Mutating a minibinder against an Actinomycetota HMA domain-containing protein

The starting design was a 90-residue helical minibinder that sat against its target, an HMA domain-containing protein from Actinomycetota, mainly through its first two helices.

Target sequence: MSSDTIDLTVTGMTCTGCSGKVRSALESTPGVAQADVSHETGLARVTPDGTVPAEDLDFALDEAVEGAGYRVAAS

Starting design: MSPMFRFIVEAYNEYIKEGDKEKARKAAKVLVVGAIQSDDEEAKKIAIEAADKYLKVVGDEEKLKKVKEAEKKAKGGKEALKGIKKVLNQ

The two are predicted to dock like this:
Amino acid sequence: MSSDTIDLTVTGMTCTGCSGKVRSALESTPGVAQADVSHETGLARVTPDGTVPAEDLDFALDEAVEGAGYRVAAS
Amino acid sequence: MSPMFRFIVEAYNEYIKEGDKEKARKAAKVLVVGAIQSDDEEAKKIAIEAADKYLKVVGDEEKLKKVKEAEKKAKGGKEALKGIKKVLNQ
């Protein structure tokens, strides 16, 4: 019931190489089970692994996108 | 140590320097989880130190005491970090 995905809008991704970097950064982030990233839509959909509370995970995901060289759009 | 873990360490240090207690807390909690999941003993040491420093900076002496007790009881860094995780989530 509870382990919903977290959606991020990532700006600056122009190709599959870009989305691959973002996906890799997200999946190496503590608290992330997997990530699906599309450069075509700018959408990153993250599945939490349950080890990190949502507010902390939101912070970590922003850091991961920035660490990969891209930005999270304010929603 | 993963590049993402290292990036979060740098971010944590900046938040401490800037006095952003909320972001420093979140960064410390994420570092602890990452270190629990890692086979890297240096990462575990870094995460333990980050949690200690955060609690000293914010002046939460009760939680710092609990974290120090968890560190004393643990036989290894992973056990210490699991105890620290519980304290930081309180």

On binder helix 1, Met4 lay against target Ser28, Thr29 and Ala64, and Phe7 against target Glu63, Glu66 and Gly67. Binder Tyr15, Lys23, Lys26 and Ala27 surrounded target Phe59. Helix 2 also covered target Pro30 and formed salt bridges with target Glu55 and Asp56, while binder Gln37 and Lys85 hydrogen-bonded to target Thr51. All structures, gains, losses and neutral effects described here were computed rather than measured.

1. A27D/G34W changed two helix 2 residues: Ala27, which rested against target Phe59, and Gly34, which grazed target Pro30. Relative to the starting design, the predicted interaction was far weaker, and the pair was dropped. The mutant could not be placed reliably on the target. A charge beside the aromatic ring or bulk beside the proline could have been responsible.

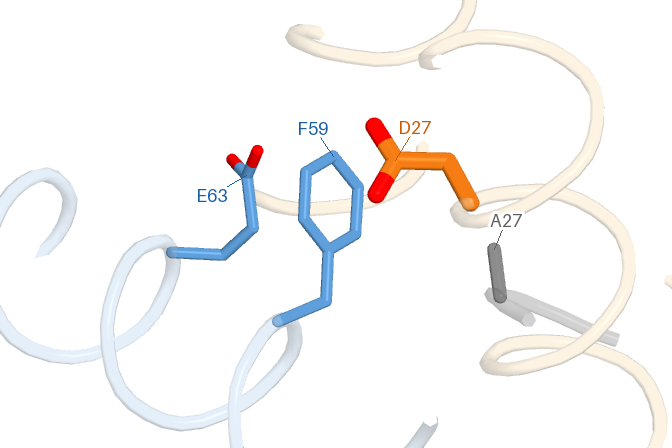
A27D near target Phe59 and Glu63, with the old side chain gray, the new one orange and target residues blue. Throughout, dashed lines are the polar contacts of just the one model drawn; the text counts only contacts that most of the models share.

2. K85S shortened a helix 5 lysine that hydrogen-bonded to the backbone of target Thr51. The expectation was that binding stayed about the same, and Lys85 was retained. Serine made no lasting contact, suggesting that this hydrogen bond contributed little.

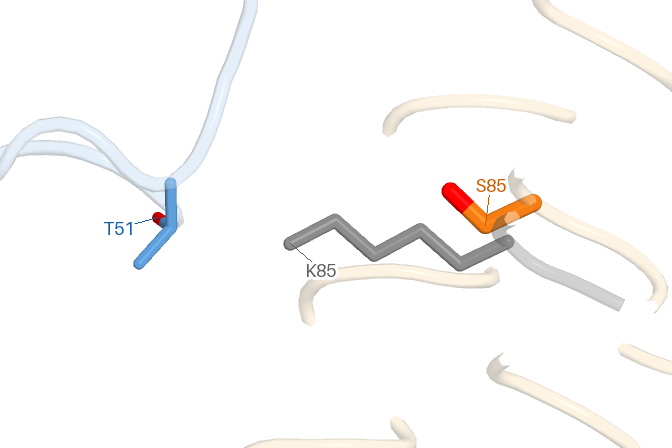
K85S near target Thr51.

3. I8T replaced a helix 1 isoleucine that only brushed target Pro30. The computed verdict was strongly destabilizing for binding, so Ile8 stayed. No dependable binding arrangement emerged. So slight a contact did not explain the loss, though the hydrophobic side chain may have supported the binder's own fold.

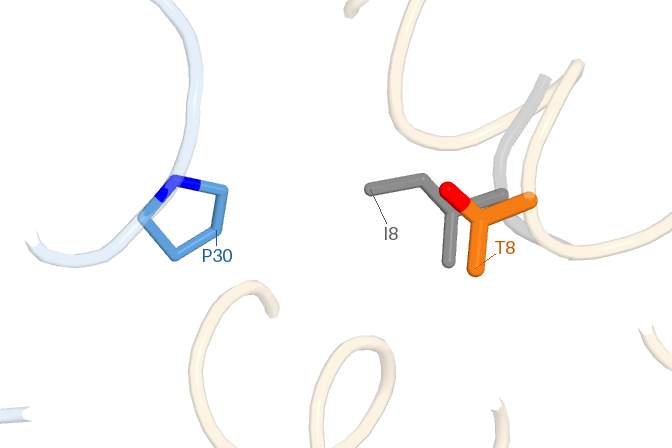
I8T near target Pro30.

4. K26R/V33G altered helix 2, where Lys26 touched target Phe59 and Val33 covered target Pro30 and Val52. Against the best design so far, the modelled interaction was far weaker, and neither mutation was kept. The binder's placement became uncertain. Glycine removes hydrophobic surface and tends to loosen helices, but this mutant alone could not separate the two changes.

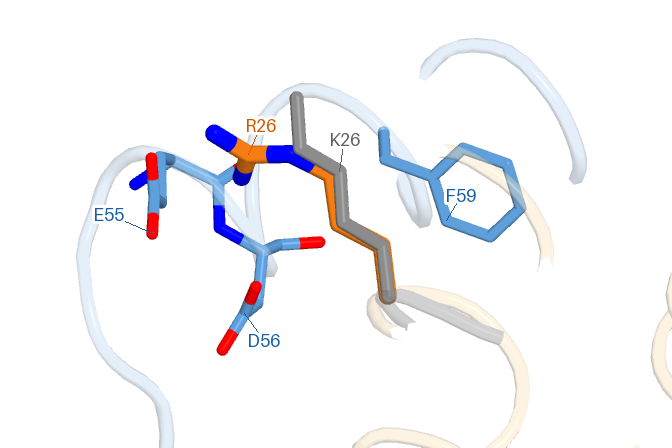
K26R laid onto the earlier design's pose, with target Glu55, Asp56 and Phe59.

5. K26R alone exchanged the lysine beside target Phe59 for another long, positive residue. Binding was predicted to be essentially unchanged, and Lys26 remained. Arginine preserved the contact with the ring, which pointed to V33G as the likely source of the previous loss.

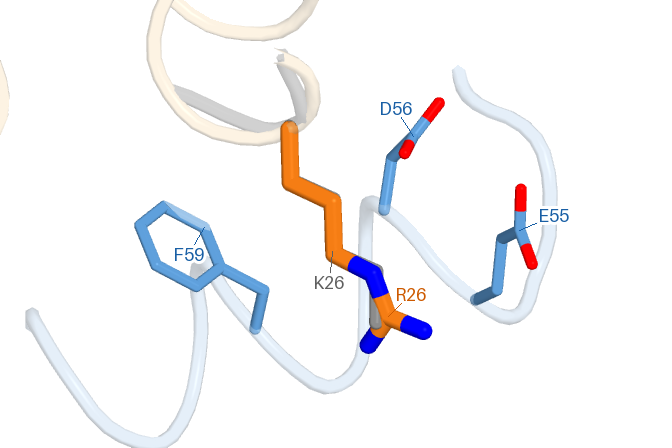
K26R near target Glu55, Asp56 and Phe59.

6. K23L replaced another helix 2 lysine lying against target Phe59. The change was computed to be neutral for binding and was not adopted. Leucine touched the same ring, so a hydrocarbon contact seemed sufficient here, with or without a charge.

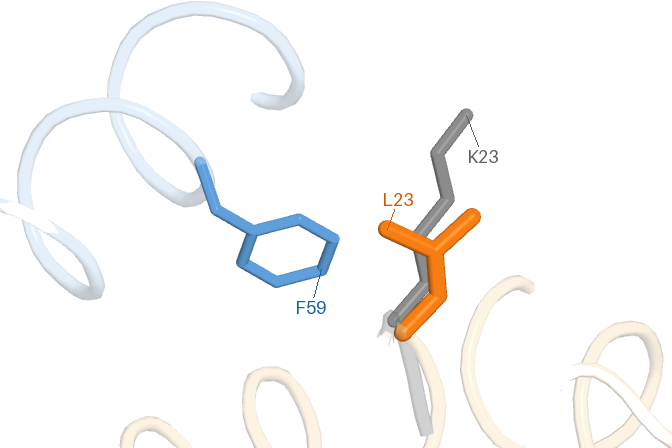
K23L near target Phe59.

7. Y15N removed a helix 1 tyrosine that contacted target Phe59 and hydrogen-bonded to target Glu63. The predicted interaction was neither stronger nor weaker than that of the best design so far, which kept Tyr15. Asparagine hardly reached the target's ring, and binder Gln37 lost its hydrogen bond to target Thr51. The contacts did not explain why these losses cost so little.

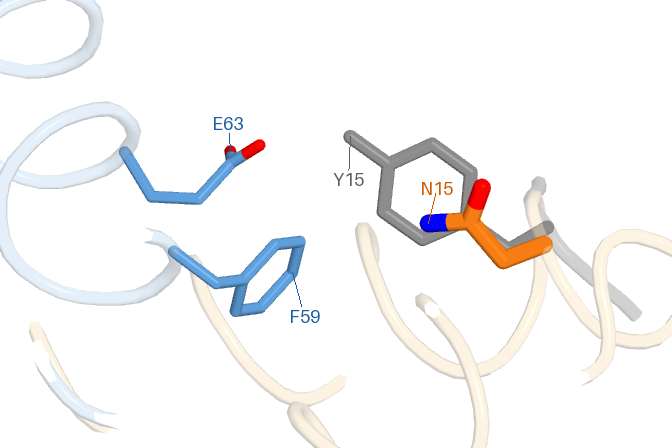
Y15N near target Phe59 and Glu63.

8. K26W put tryptophan in place of the helix 2 lysine flanking target Phe59. Binding was expected to weaken sharply, and the mutation was discarded. No trustworthy complex was obtained. Since arginine had been tolerated, the position probably needed flexibility, a positive charge near target Glu55 and Asp56, or both.

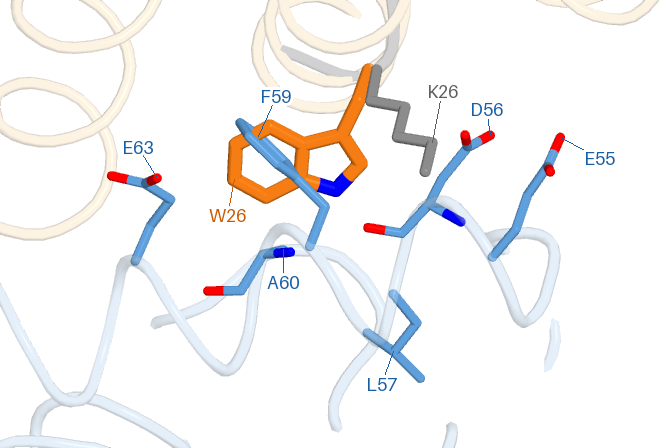
K26W laid onto the earlier design's pose, with target Glu55, Asp56, Leu57, Phe59, Ala60 and Glu63.

9. M4F/N89L changed Met4, which met target Ser28, Thr29 and Ala64 from helix 1, and Asn89, which skimmed target Pro53 and Asp56 from helix 5. The modelled verdict was destabilizing for binding, and both were dropped. Phe4 contacted target Thr29, Pro30, Ala60 and Ala64, while Leu89 found no consistent partner. Binder Val30, Val33 and Gln37 lost contacts with target Pro30, Val52 and Thr51, respectively. The ring may have displaced helix 2, although neither mutation was tested alone.

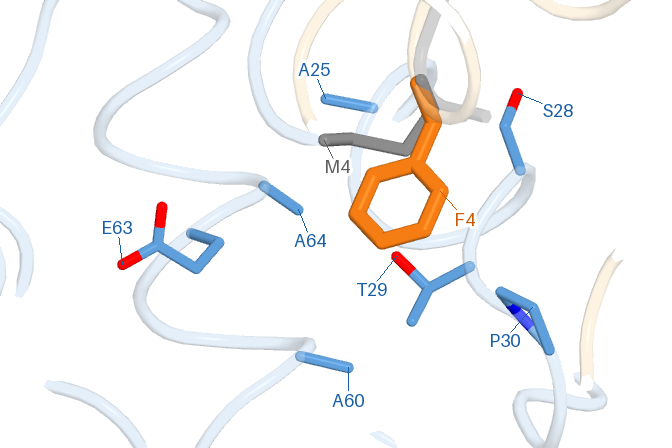
M4F near target Ala25, Ser28, Thr29, Pro30, Ala60, Glu63 and Ala64.

10. K26F substituted phenylalanine for the helix 2 lysine next to target Phe59. Compared with the best design so far, the computed interaction was far weaker, so Lys26 stayed. The mutant had no well-defined position on the target. As with tryptophan, a rigid, uncharged ring appeared ill suited to this acidic stretch.

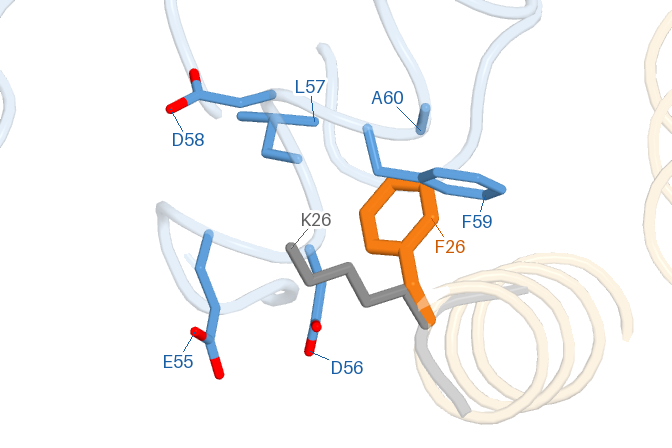
K26F laid onto the earlier design's pose, with target Glu55, Asp56, Leu57, Asp58, Phe59 and Ala60.

11. R25N replaced the helix 2 arginine that formed a salt bridge with target Glu55. Binding was predicted to strengthen, and this mutant became the best design so far. Asn25 had no persistent target contact, but binder Lys26 now reached target Glu55, and binder Met4 reached target Ala25. Removing the long arginine may have let the binder settle more favorably, outweighing the lost salt bridge.

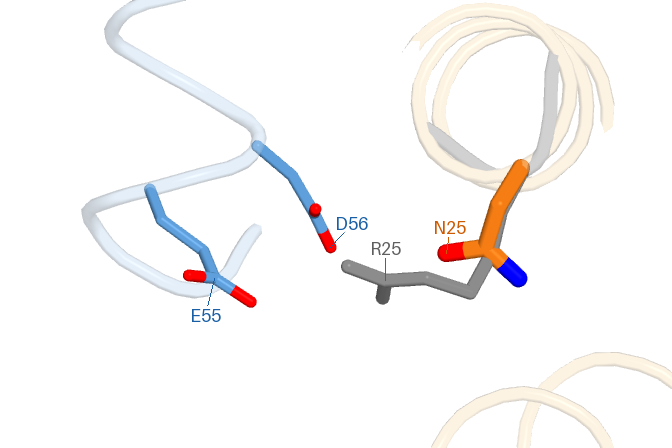
R25N near target Glu55 and Asp56.

12. G34R/K85Q changed Gly34 on helix 2, in faint contact with target Pro30, and Lys85 on helix 5, hydrogen-bonded to the backbone of target Thr51. The pair was computed to be strongly destabilizing for binding and was set aside. No reliable complex emerged. Serine had been tolerated at position 85, whereas both mutants enlarging Gly34 fared badly, so crowding against the target loop was the likelier cause.

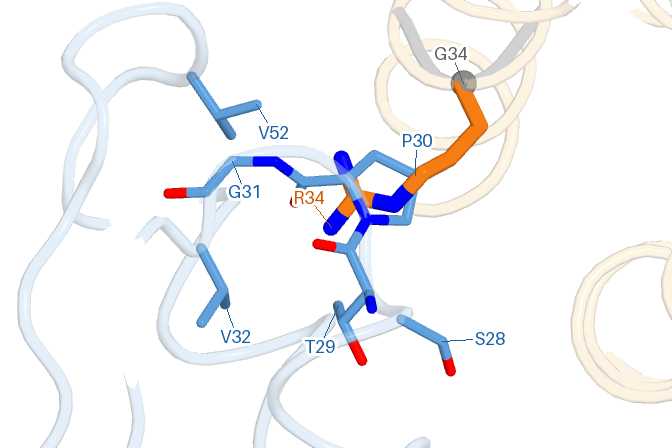
G34R laid onto the earlier design's pose, with target Ser28, Thr29, Pro30, Gly31, Val32 and Val52.

13. F7W enlarged the helix 1 ring lying over target Glu63, Glu66 and Gly67. The modelled interaction was about as strong as in the best design so far, which remained unchanged. Trp7 kept those contacts and hydrogen-bonded to the backbone and side chain of target Glu63, while binder Lys26 lost touch with target Glu55. These effects may have offset each other.

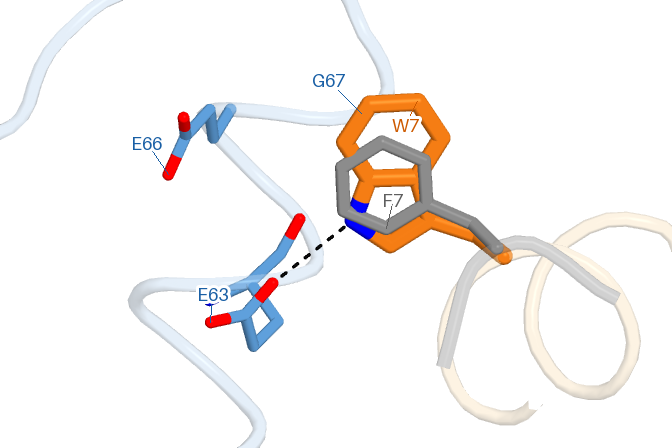
F7W near target Glu63, Glu66 and Gly67.

14. F7W/A11R combined that same ring exchange with a mutation of Ala11, one helical turn away, which scarcely reached target Glu63. Binding was expected to strengthen, and both mutations were carried forward with R25N. Trp7 kept the ring's contacts and hydrogen-bonded to the backbone of target Glu63. Arg11 lay against that glutamate and formed a salt bridge with it, although binder Val30 lost contact with target Asp56. Since F7W alone was neutral, arginine probably supplied the gain, possibly with help from the tryptophan.

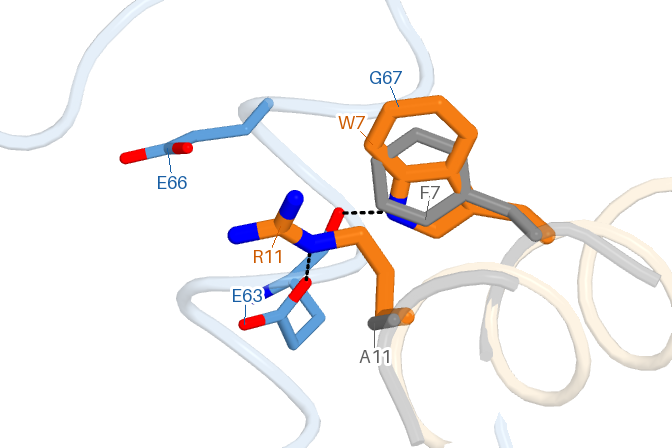
F7W/A11R near target Glu63, Glu66 and Gly67.

15. M4Q/V33P changed Met4, then against target Ala25, Ser28, Thr29 and Ala64, and Val33, against target Pro30 and Val52. Relative to the best design so far, the predicted interaction was weaker, and the pair was dropped. Gln4 kept methionine's partners, while Pro33 met target Thr51 and Val52. Contacts appeared elsewhere, including a hydrogen bond from binder Ser2 to the backbone of target Ser28, but binder Lys29 lost its salt bridge and Gln37 its hydrogen bond. Proline may have distorted helix 2, though glutamine could also have contributed.

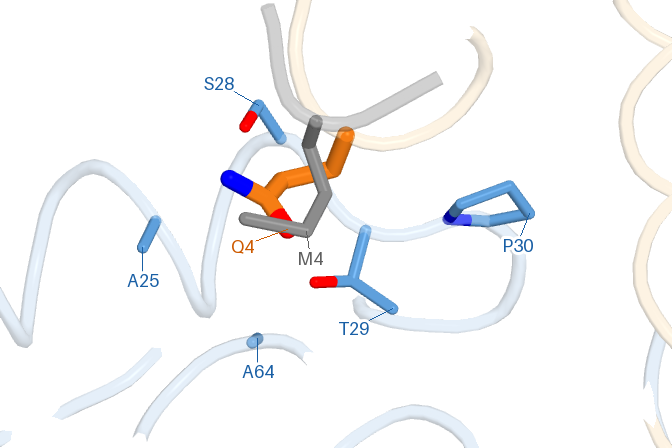
M4Q near target Ala25, Ser28, Thr29, Pro30 and Ala64.

16. M4V shortened the helix 1 methionine touching target Ala25, Ser28, Thr29 and Ala64. The computed verdict was stabilizing for binding, and the mutation was kept. Valine retained all those partners except Ser28, and binder Val30 regained contact with target Asp56. A compact hydrophobic side chain probably fitted these small target residues more closely.

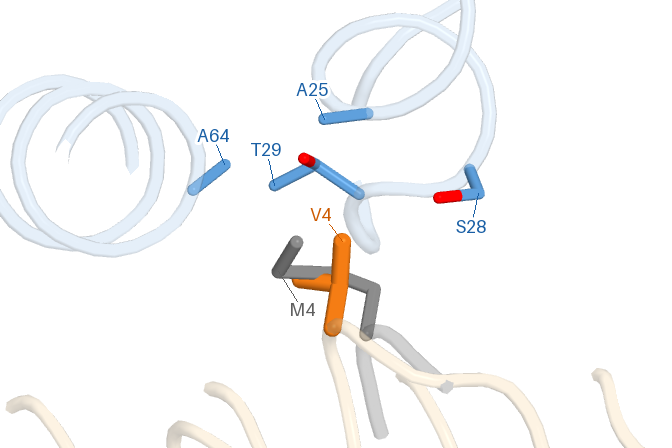
M4V near target Ala25, Ser28, Thr29 and Ala64.

The best design overall carried M4V/F7W/A11R/R25N. It was predicted to bind far better than the starting design, with a confidently modelled interface.

Final design: MSPVFRWIVERYNEYIKEGDKEKANKAAKVLVVGAIQSDDEEAKKIAIEAADKYLKVVGDEEKLKKVKEAEKKAKGGKEALKGIKKVLNQ

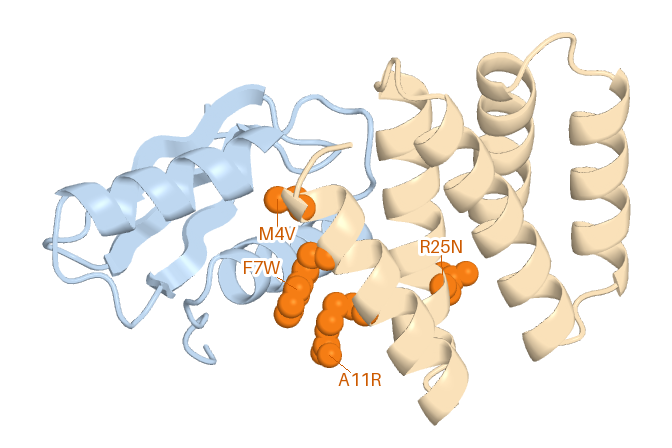
The final complex, with the target pale blue, the binder pale orange and side chains that differ from the start as orange spheres.

The predictions favored a binder whose first helix offered a compact hydrophobic residue at position 4, against target Ala25, Thr29 and Ala64, with an aromatic ring at 7 and arginine at 11 converging on target Glu63. On helix 2, they favored a flexible, positive side chain at 26 beside target Phe59, and asparagine over arginine at 25. The best design also retained Lys29 opposite target Asp56, and Val30 and Val33 over target Pro30. Binder positions 15, 23 and 85 each tolerated the single substitution tested alone. The predictions argued against aromatic rings at 26 and threonine at 8. Less certainly, because the evidence came from paired mutations, they also disfavored phenylalanine at 4, aspartate at 27, glycine or proline at 33, and bulky replacements for Gly34.